Fitting a minibinder to a DjlA N-terminal domain protein

How do you cover a surface where greasy side chains sit right beside charged and polar ones? That is the problem posed by a mostly helical site on a co-chaperone DjlA N-terminal domain-containing protein from Pseudomonadota. Here we compare variants of a 63-residue minibinder against it.

Target sequence: MSQKISPQAALIYTMITTSAVDNLMSDPELRRIGWIVKELPVFRDFDETSLIEHAQACGKLMSGPDGLIATLETIASALPEHLRETAYALACEVAVTDDVVIEERRFLQLLRQHLHLDKLTTSAIERGALARHQPL

Starting binder: MSEEMIKEIKYISFFILLVLGYTEEEVKKLIKKQLKGYSEEEKEKIADEQLKEIKKWEKRFKQ

Predicted complex (target, then binder):
């Protein structure tokens, strides 16, 4: 039985781990996580000042035995079914860059597998994220 | 999100890289890629200081 965290914490773990595994840790990329937590409905009643505590808890979980898999299992256990696609979408928002194709992201492949999302669904989410972040 | 929060999340993210098997030199190289407008000497010094801060997380998690 995985350690229980809130659905909001699971979404934060998803974004933090995506950022780290894919080396997306520039100031603009991390500000995107802040914007997501501030603006999206799933975080409406979330205390933004607790973001650091969740990031620290994620790092602690990652540092344990088989930390990446344990973290993925903790995320999957905490997400209600209807938020699994949301988690993938937030990972894609974090993973979008000008220079790298989303499907090459190792963490997204693992996340899809652990959340039991089919490839048609995840491809559509990836395409939407790319379309949303196109430059003029 | 405050500048301090961004810095803390960045350090946690780099710490996660060390946990995932990146060497300290690999993490230091990634830190230096983010430093614009500094000489190579300044980049090396800043990256050494930041790596030292990143490694403090290992001690925190062992408590």
């Amino acid at each position: 039985m995985s350690q229980k965290i809130s659905p909001q914490a699971a979404l934060i773990y998803t974004m933090i781990t995506t950022s780290a595994v894919d080396n997306l840790m520039s100031d603009p990329e991390l500000r995107r996580i802040g914007w997501i937590v501030k603006e999206l409905p799933v975080f409406r009643d979330f205390d933004e000042t607790s973001l650091i505590e969740h990031a620290q808890a994620c790092g602690k979980l990652m540092s344990g035995p088989d930390g990446l898999i344990a973290t993925l299992e903790t995320i999957a256990s905490a997400l209600p079914e209807h938020l699994r696609e949301t988690a993938y979408a937030l990972a894609c928002e974090v993973a979008v860059t000008d220079d790298v194709v989303i499907e090459e992201r190792r963490f997204l492949q693992l996340l899809r597998q652990h959340l039991h999302l089919d490839k048609l669904t995840t491809s559509a989410i990836e395409r939407g994220a790319l379309a949303r972040h196109q430059p003029l | 999100m405050s500048e301090e929060m961004i810095k803390e999340i960045k350090y946690i993210s780099f710490f996660i890289l060390l946990v995932l098997g990146y060497t300290e030199e690999e993490v230091k190289k990634l830190i230096k890629k983010q430093l614009k407008g500094y000489s190579e000497e300044e980049k090396e010094k800043i990256a050494d200081e930041q790596l030292k801060e990143i490694k403090k997380w290992e001690k925190r998690f062992k408590q």

Every structure and outcome here is computed, and none has been checked by experiment. Each design is compared with the current lead, initially the starting binder. Residues belong to the binder unless marked as the target's.

Problem: Do K10N and I12H improve or worsen binding?

Solution: They greatly worsen predicted binding. On the lead's first helix, Lys10 forms a salt bridge with target Asp27, while Ile12 rests on target Ala55 and Gln56. The variant cannot be placed reliably, perhaps because it gives up both a charge pair and a nonpolar contact.

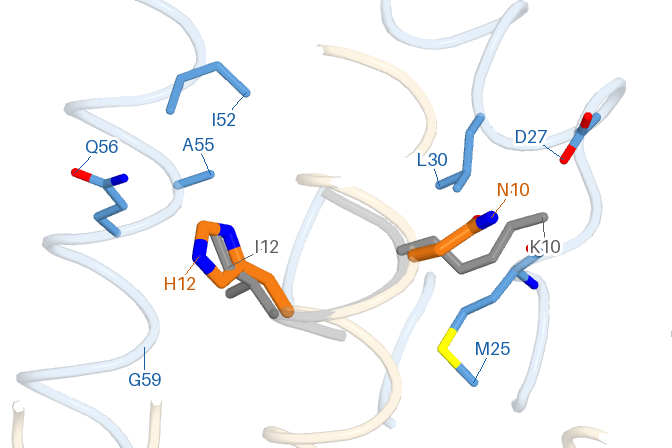
K10N and I12H overlaid on the lead's pose near target Asp27 and Ala55, with old side chains gray, new ones orange and target residues blue. Dashes in these pictures mark polar contacts in a single prediction; the text follows the consensus of the predictions, so the two can differ.

Problem: Would E8D and K10Y disrupt binding?

Solution: Yes, severely, in the prediction. Glu8, which lies against target Ile52, gets shorter, and tyrosine cannot supply Lys10's positive charge. No dependable pose emerges, so the missing salt bridge is only a suspect.

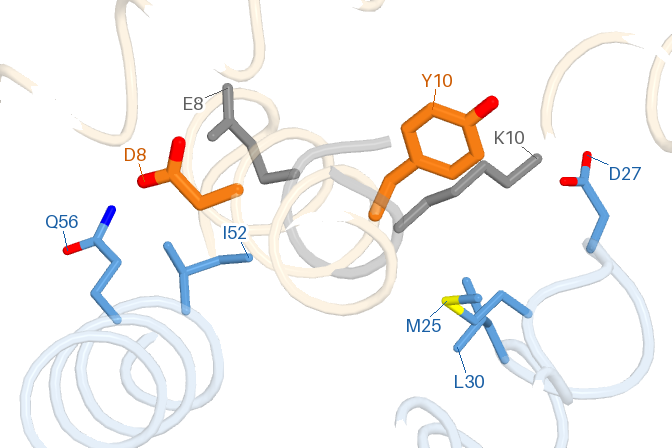
E8D and K10Y overlaid on the lead's pose near target Ile52 and Asp27.

Problem: Is the I9L, S13G variant a stronger binder than the current lead, or a weaker one?

Solution: A stronger one, as modelled. Leu9 keeps target Ile52 and trades target Leu51 for Leu30. Ser13 sat against target Ala20 and Met25, which Gly13 only grazes, and Phe14 and Leu17 lose touch with that methionine. Leucine's shape may fit better, or removing a hydroxyl from nonpolar surroundings may help. Both swaps carry forward.

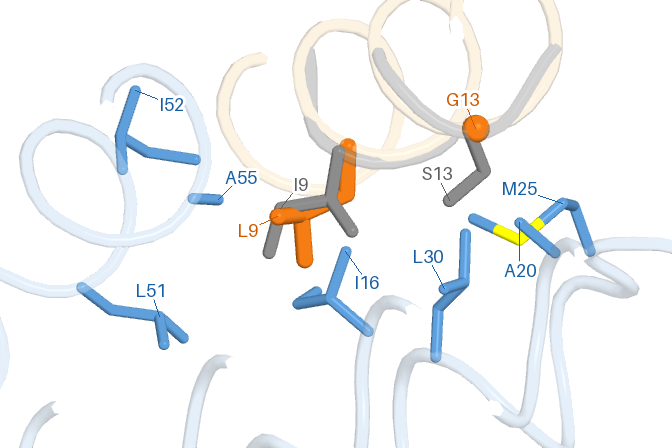
I9L and S13G among target Ala20, Met25, Leu30 and Ile52.

Problem: Do I6N and I12K improve recognition of the target?

Solution: No, predicted recognition falls sharply, with no trustworthy pose. In the lead, Ile6 leans on target Arg31 and Ile12 on target Ala55 and Gln56. An amide and a charge probably cost more to pull out of water than these isoleucines do.

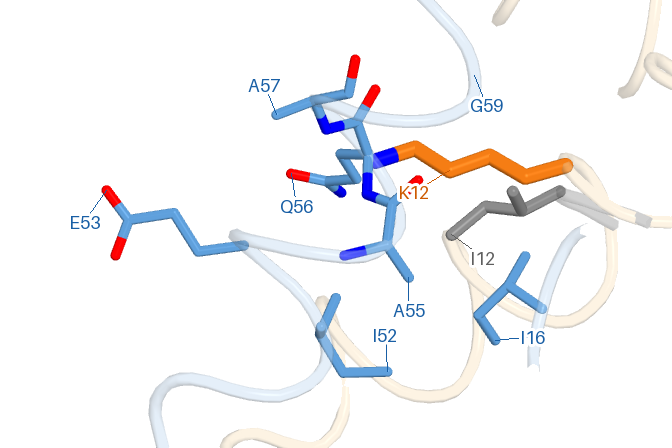
I12K overlaid on the lead's pose near target Ala55 and Gln56.

Problem: What is the verdict on E8W and Q34F: tighter, looser or the same?

Solution: Looser, by prediction. Gln34, on the second helix, hydrogen-bonds to the target backbone at Leu24 and Met25, which a phenylalanine side chain cannot do. The binder settles differently, with Trp8 on target Met25 and Phe34 on target Ile52 and Glu53, so neither swap can be judged locally.

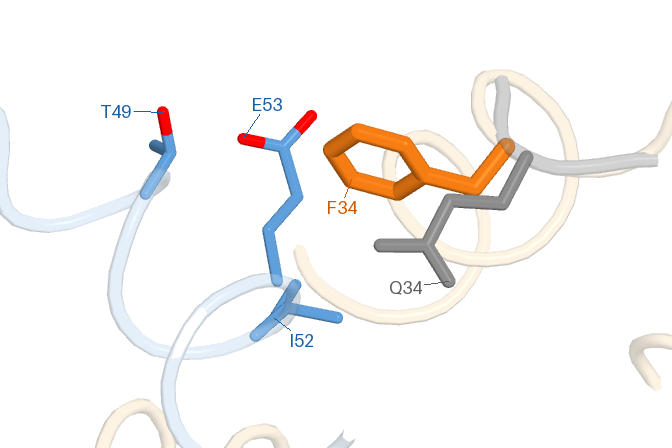
Q34F near target Ile52 and Glu53, with the old binder overlaid on the new pose.

Problem: Can you tell whether M5E and L9F improve or worsen binding?

Solution: They worsen it greatly, as computed. Met5 covers target Leu51 and Ile52, while Glu5 reaches only the latter. Phe9 spreads further than leucine, adding target Ile16, Ile33, Leu51 and Ala55. The ring may crowd this spot: touching more need not mean fitting better.

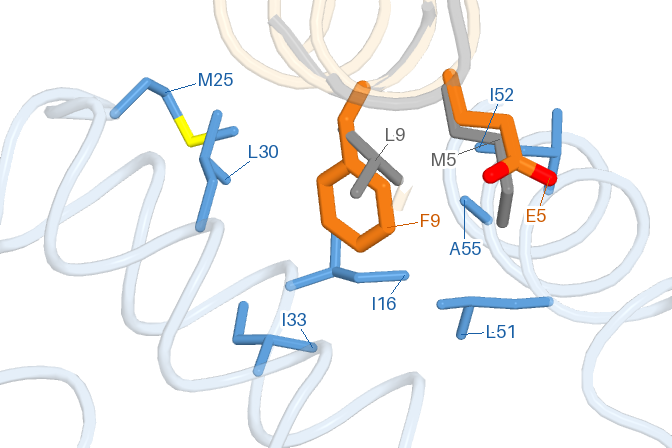
M5E and L9F among target Leu30, Ile33, Leu51 and Ile52.

Problem: Would E3Y and L9D disturb binding?

Solution: Yes, predicted binding suffers badly, and the pose is uncertain. Glu3's charge pairing with target Arg31 is removed, and a carboxylate replaces the leucine facing target Leu30 and Ile52. Burying a charge among hydrocarbons is probably expensive.

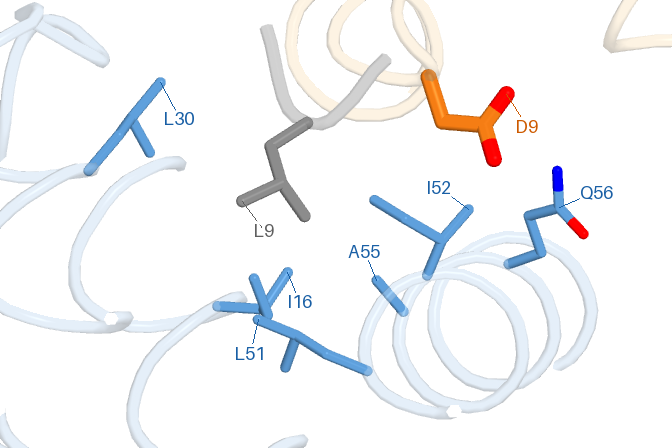
L9D overlaid on the lead's pose near target Leu30 and Ile52.

Problem: Which better describes the L20F, F61Y variant, stronger or weaker?

Solution: Far weaker, in the model. Phe20 keeps target Leu68 but exchanges target Met62 for Val21. On the third helix, Tyr61 leaves target Gly59, stays on target Lys60 and gains a backbone hydrogen bond to target Ser63. These modest trades do not explain so large a drop.

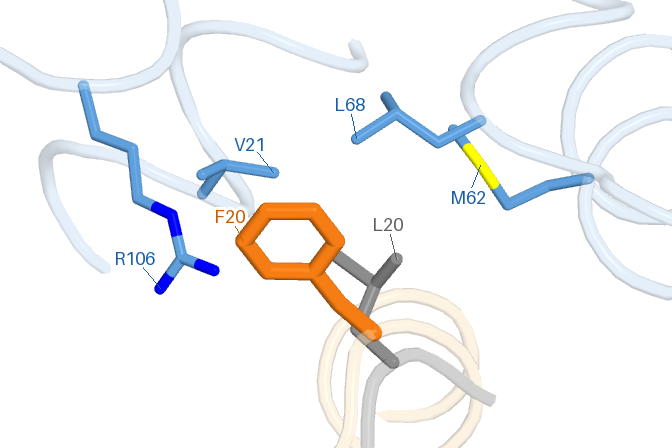
L20F beside target Val21, Met62 and Leu68.

Problem: Do L9I and F14W confer better recognition?

Solution: No, recognition is predicted to worsen. Ile9 shifts from target Leu30 back to Leu51. Trp14 reaches target Met25, whereas Phe14 only brushed target Leu24. The result fits a preference for leucine at position 9, though tryptophan could also be responsible.

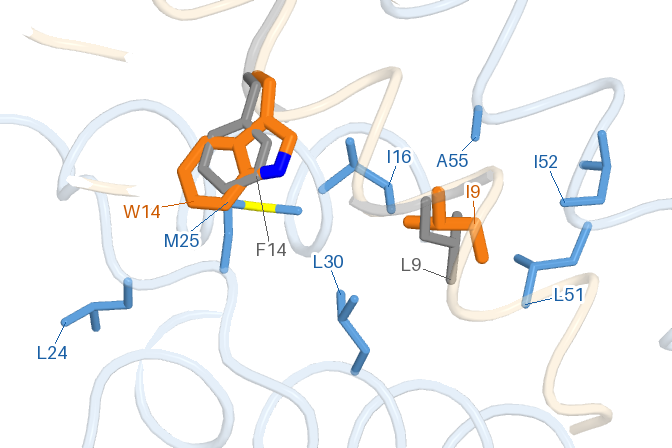
L9I and F14W near target Met25, Leu30 and Leu51.

Problem: Tighter, looser or unchanged with M1W and M5W?

Solution: Looser, as modelled. Met1 only skims the target, while Trp1 lies on target Gly34, Lys38 and Leu51. Trp5 keeps methionine's partners and adds target Glu48 and Thr49. The broader contact brings no benefit, for reasons that remain unclear.

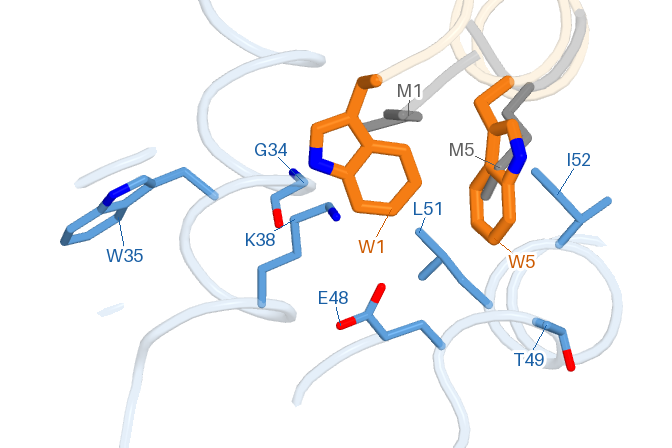
M1W and M5W near target Lys38, Glu48 and Leu51.

Problem: Do M5E and I12K help or hurt binding?

Solution: They hurt predicted binding greatly, leaving no reliable placement. Both put charges where nonpolar side chains met the target. Lysine at position 12 again accompanies a steep fall, plausibly because target Ala55 offers its charge nothing.

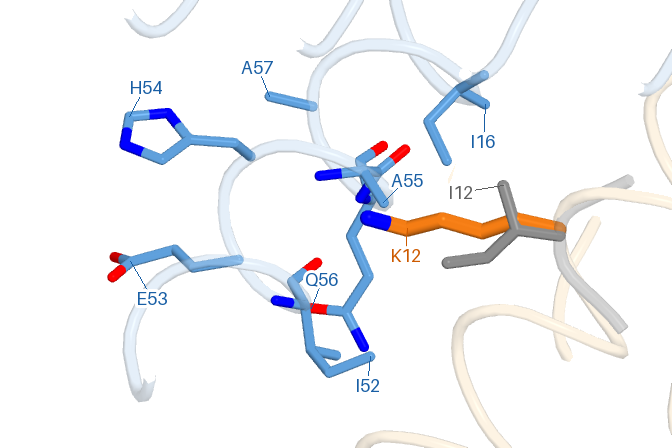
I12K overlaid on the lead's pose near target Ile52, Ala55 and Gln56.

Problem: Would M5V and I12F disrupt the interaction?

Solution: Yes, the computed loss is large. Val5 retains target Leu51 and Ile52. Phe12 reaches target Ile16, Ala55, Cys58 and Gly59, while the binder's Phe15 loses target Ser63 and its Ile16 loses target Gly59. The ring may displace its neighbors, suggesting that size matters here as well as greasiness.

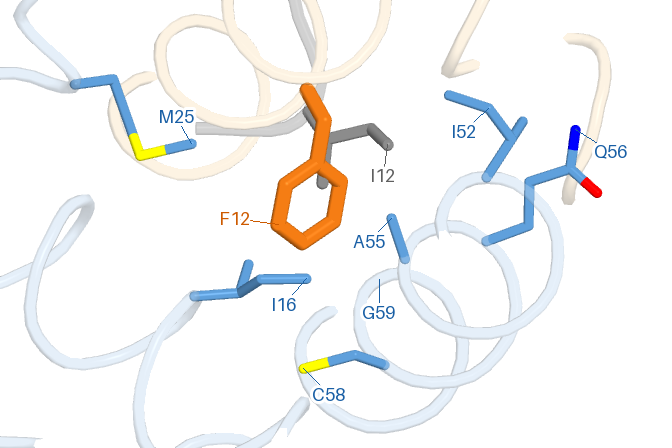
I12F among target Ile16, Ala55, Cys58 and Gly59.

Problem: Is the L9I, I12R variant stronger or weaker than the current lead?

Solution: Much weaker, by prediction, with no credible pose. Isoleucine at position 9 allowed a defined pose in earlier designs, so suspicion falls mainly on the long, charged arginine replacing Ile12 beside target Ala55.

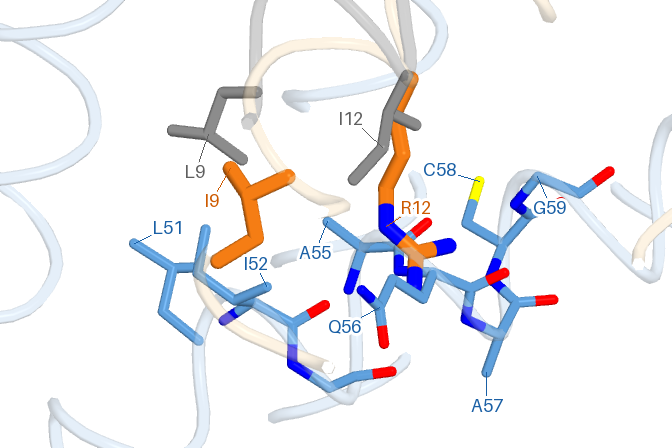
L9I and I12R overlaid on the lead's pose near target Ile52 and Ala55.

Problem: Do M5E and F15A improve recognition?

Solution: Yes, predicted recognition improves greatly, and both swaps enter the current lead. Glu5 gives up Met5's hold on target Leu51 and scarcely reaches target Ile52. Ala15 drops Phe15's contacts with target Gly59 and Ser63. Meanwhile Met1 gains target Leu51, Leu9 gains target Ile16 and Phe14 gains target Met25, though Ile12 loses target Gln56.

Removing the ring may let the helix seat better, but neither swap is tested alone. Since Glu5 is acceptable here, L9F and I12K look the likelier culprits in the earlier M5E designs.

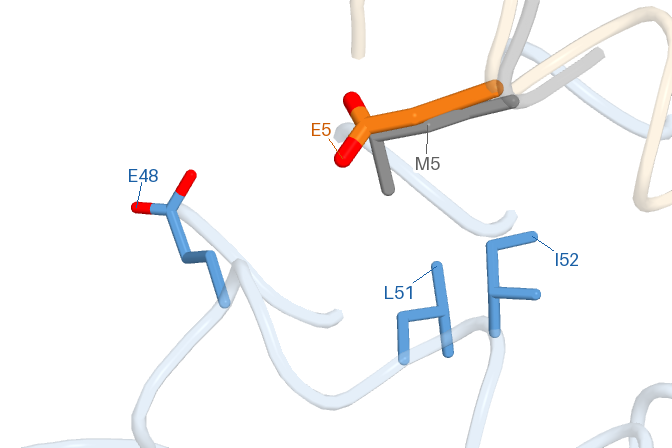
M5E beside target Glu48, Leu51 and Ile52.

Problem: What is the verdict on I6N and I12Q: tighter, looser or the same?

Solution: Far looser, as computed, and without a settled pose. The lead's Ile6 covers target Leu30 and Arg31, and its Ile12 covers target Ala55. Even uncharged polar groups appear to be poor substitutes for this pair.

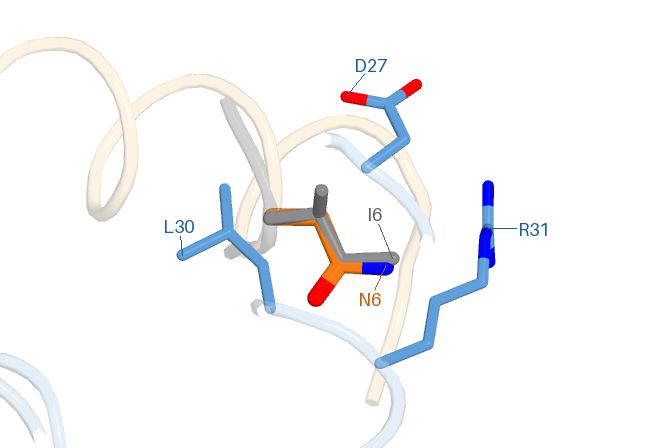
I6N overlaid on the lead's pose near target Leu30 and Arg31.

Problem: Do L9R and K10E improve or worsen binding?

Solution: They worsen it drastically in the model, which finds no convincing placement. Arginine replaces a leucine nestled among target Ile16, Leu30 and Ile52. Glutamate reverses the charge facing target Asp27, probably turning attraction into repulsion.

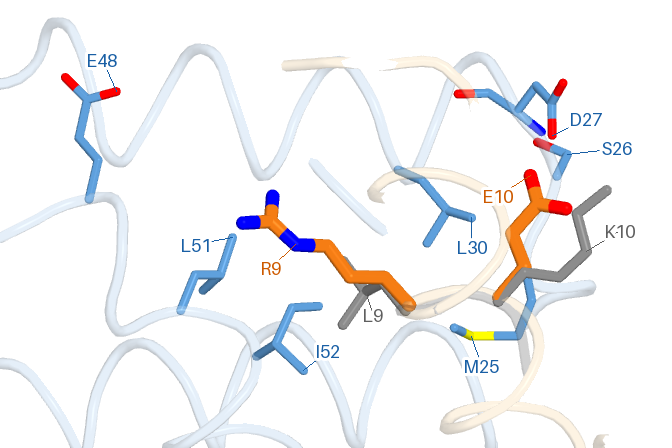
L9R and K10E overlaid on the lead's pose near target Asp27, Leu30 and Ile52.

Problem: Would V19A and I54P disrupt binding?

Solution: Yes, heavy disruption is predicted. Val19 touches target Met62 and Ser63, while alanine keeps only the serine. Position 54 makes no lasting target contact either way, but proline may distort the third helix, where Phe61 loses its backbone hydrogen bond to target Ser63.

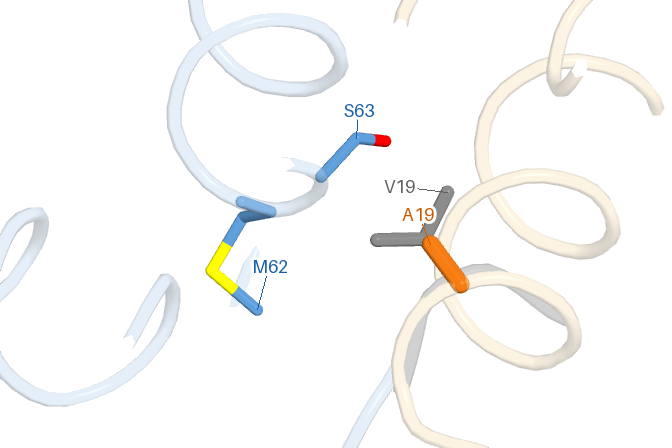
V19A beside target Met62 and Ser63.

Problem: Do L9K and R60K make a stronger binder or a weaker one?

Solution: A far weaker one is predicted, with its pose unresolved. R60K conserves the charge of a residue that hardly meets target Gln56. The likelier cause is lysine in Leu9's hydrophobic niche, echoing the aspartate and arginine designs.

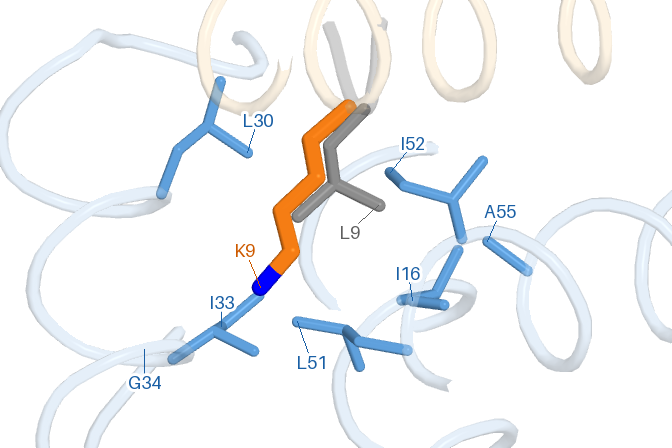
L9K overlaid on the lead's pose near target Ile16, Leu30 and Ile52.

Problem: Do E8N and I16L confer improved recognition?

Solution: No, modelled recognition worsens. Asn8 rests on target Ile52, which Glu8 only grazed. Leu16 keeps target Ala20 and Met62 but loses target Gly59, and Phe61 slips off target Lys60. Isoleucine's branching may suit position 16 better, although E8N could contribute.

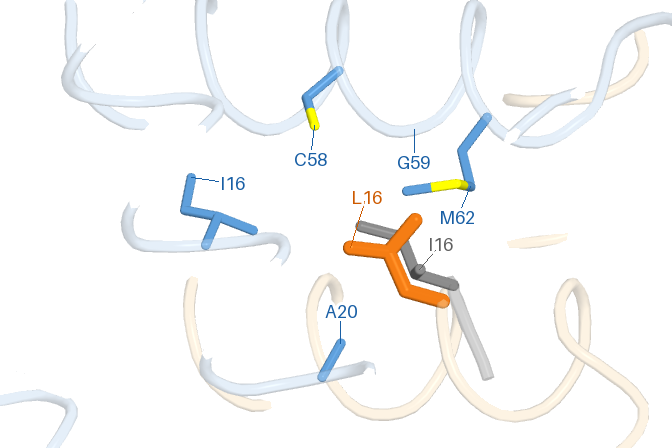
I16L among target Ala20, Gly59 and Met62.

The best design overall carries M5E, I9L, S13G and F15A. It is predicted to bind far better than the start, with a confidently modelled interface.

Final binder: MSEEEIKELKYIGFAILLVLGYTEEEVKKLIKKQLKGYSEEEKEKIADEQLKEIKKWEKRFKQ

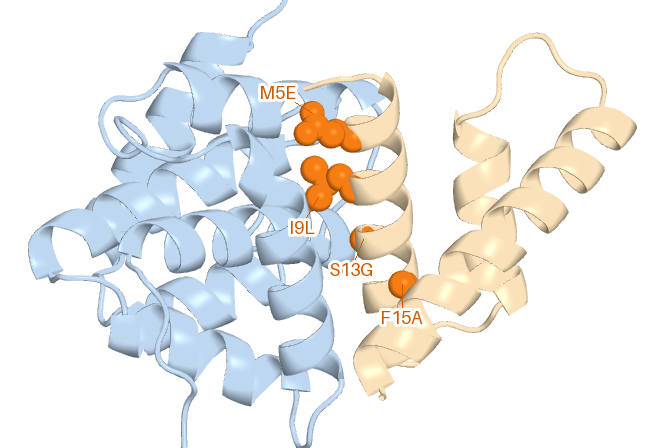
The final complex, with the target pale blue, the binder pale orange and side chains that differ from the start as orange spheres.

So what does this target want? The predictions favor a first helix with medium-sized aliphatic side chains: Ile6 on target Leu30 and Arg31, Leu9 among target Ile16, Leu30 and Ile52, and Ile12 on target Ala55. The binder's Ile16, Val19 and Leu20 continue that stripe around target Met62. Small residues at positions 13 and 15 are favored too, though each arrived with another swap.

Around this core, the favored design pairs Glu3 with target Arg31 and Lys10 with target Asp27. Gln34 hydrogen-bonds to the target's loop backbone, and the aromatic Trp57 and Phe61 cover the area around target Gln56.

With the caution that every design changed two residues, the predictions argue against charge at position 9, polar or charged groups in place of Ile6 and Ile12, and losing Lys10's positive charge. They also disfavor proline in the third helix and bulky rings at positions 9, 12 and 20, even when those rings touch more of the target.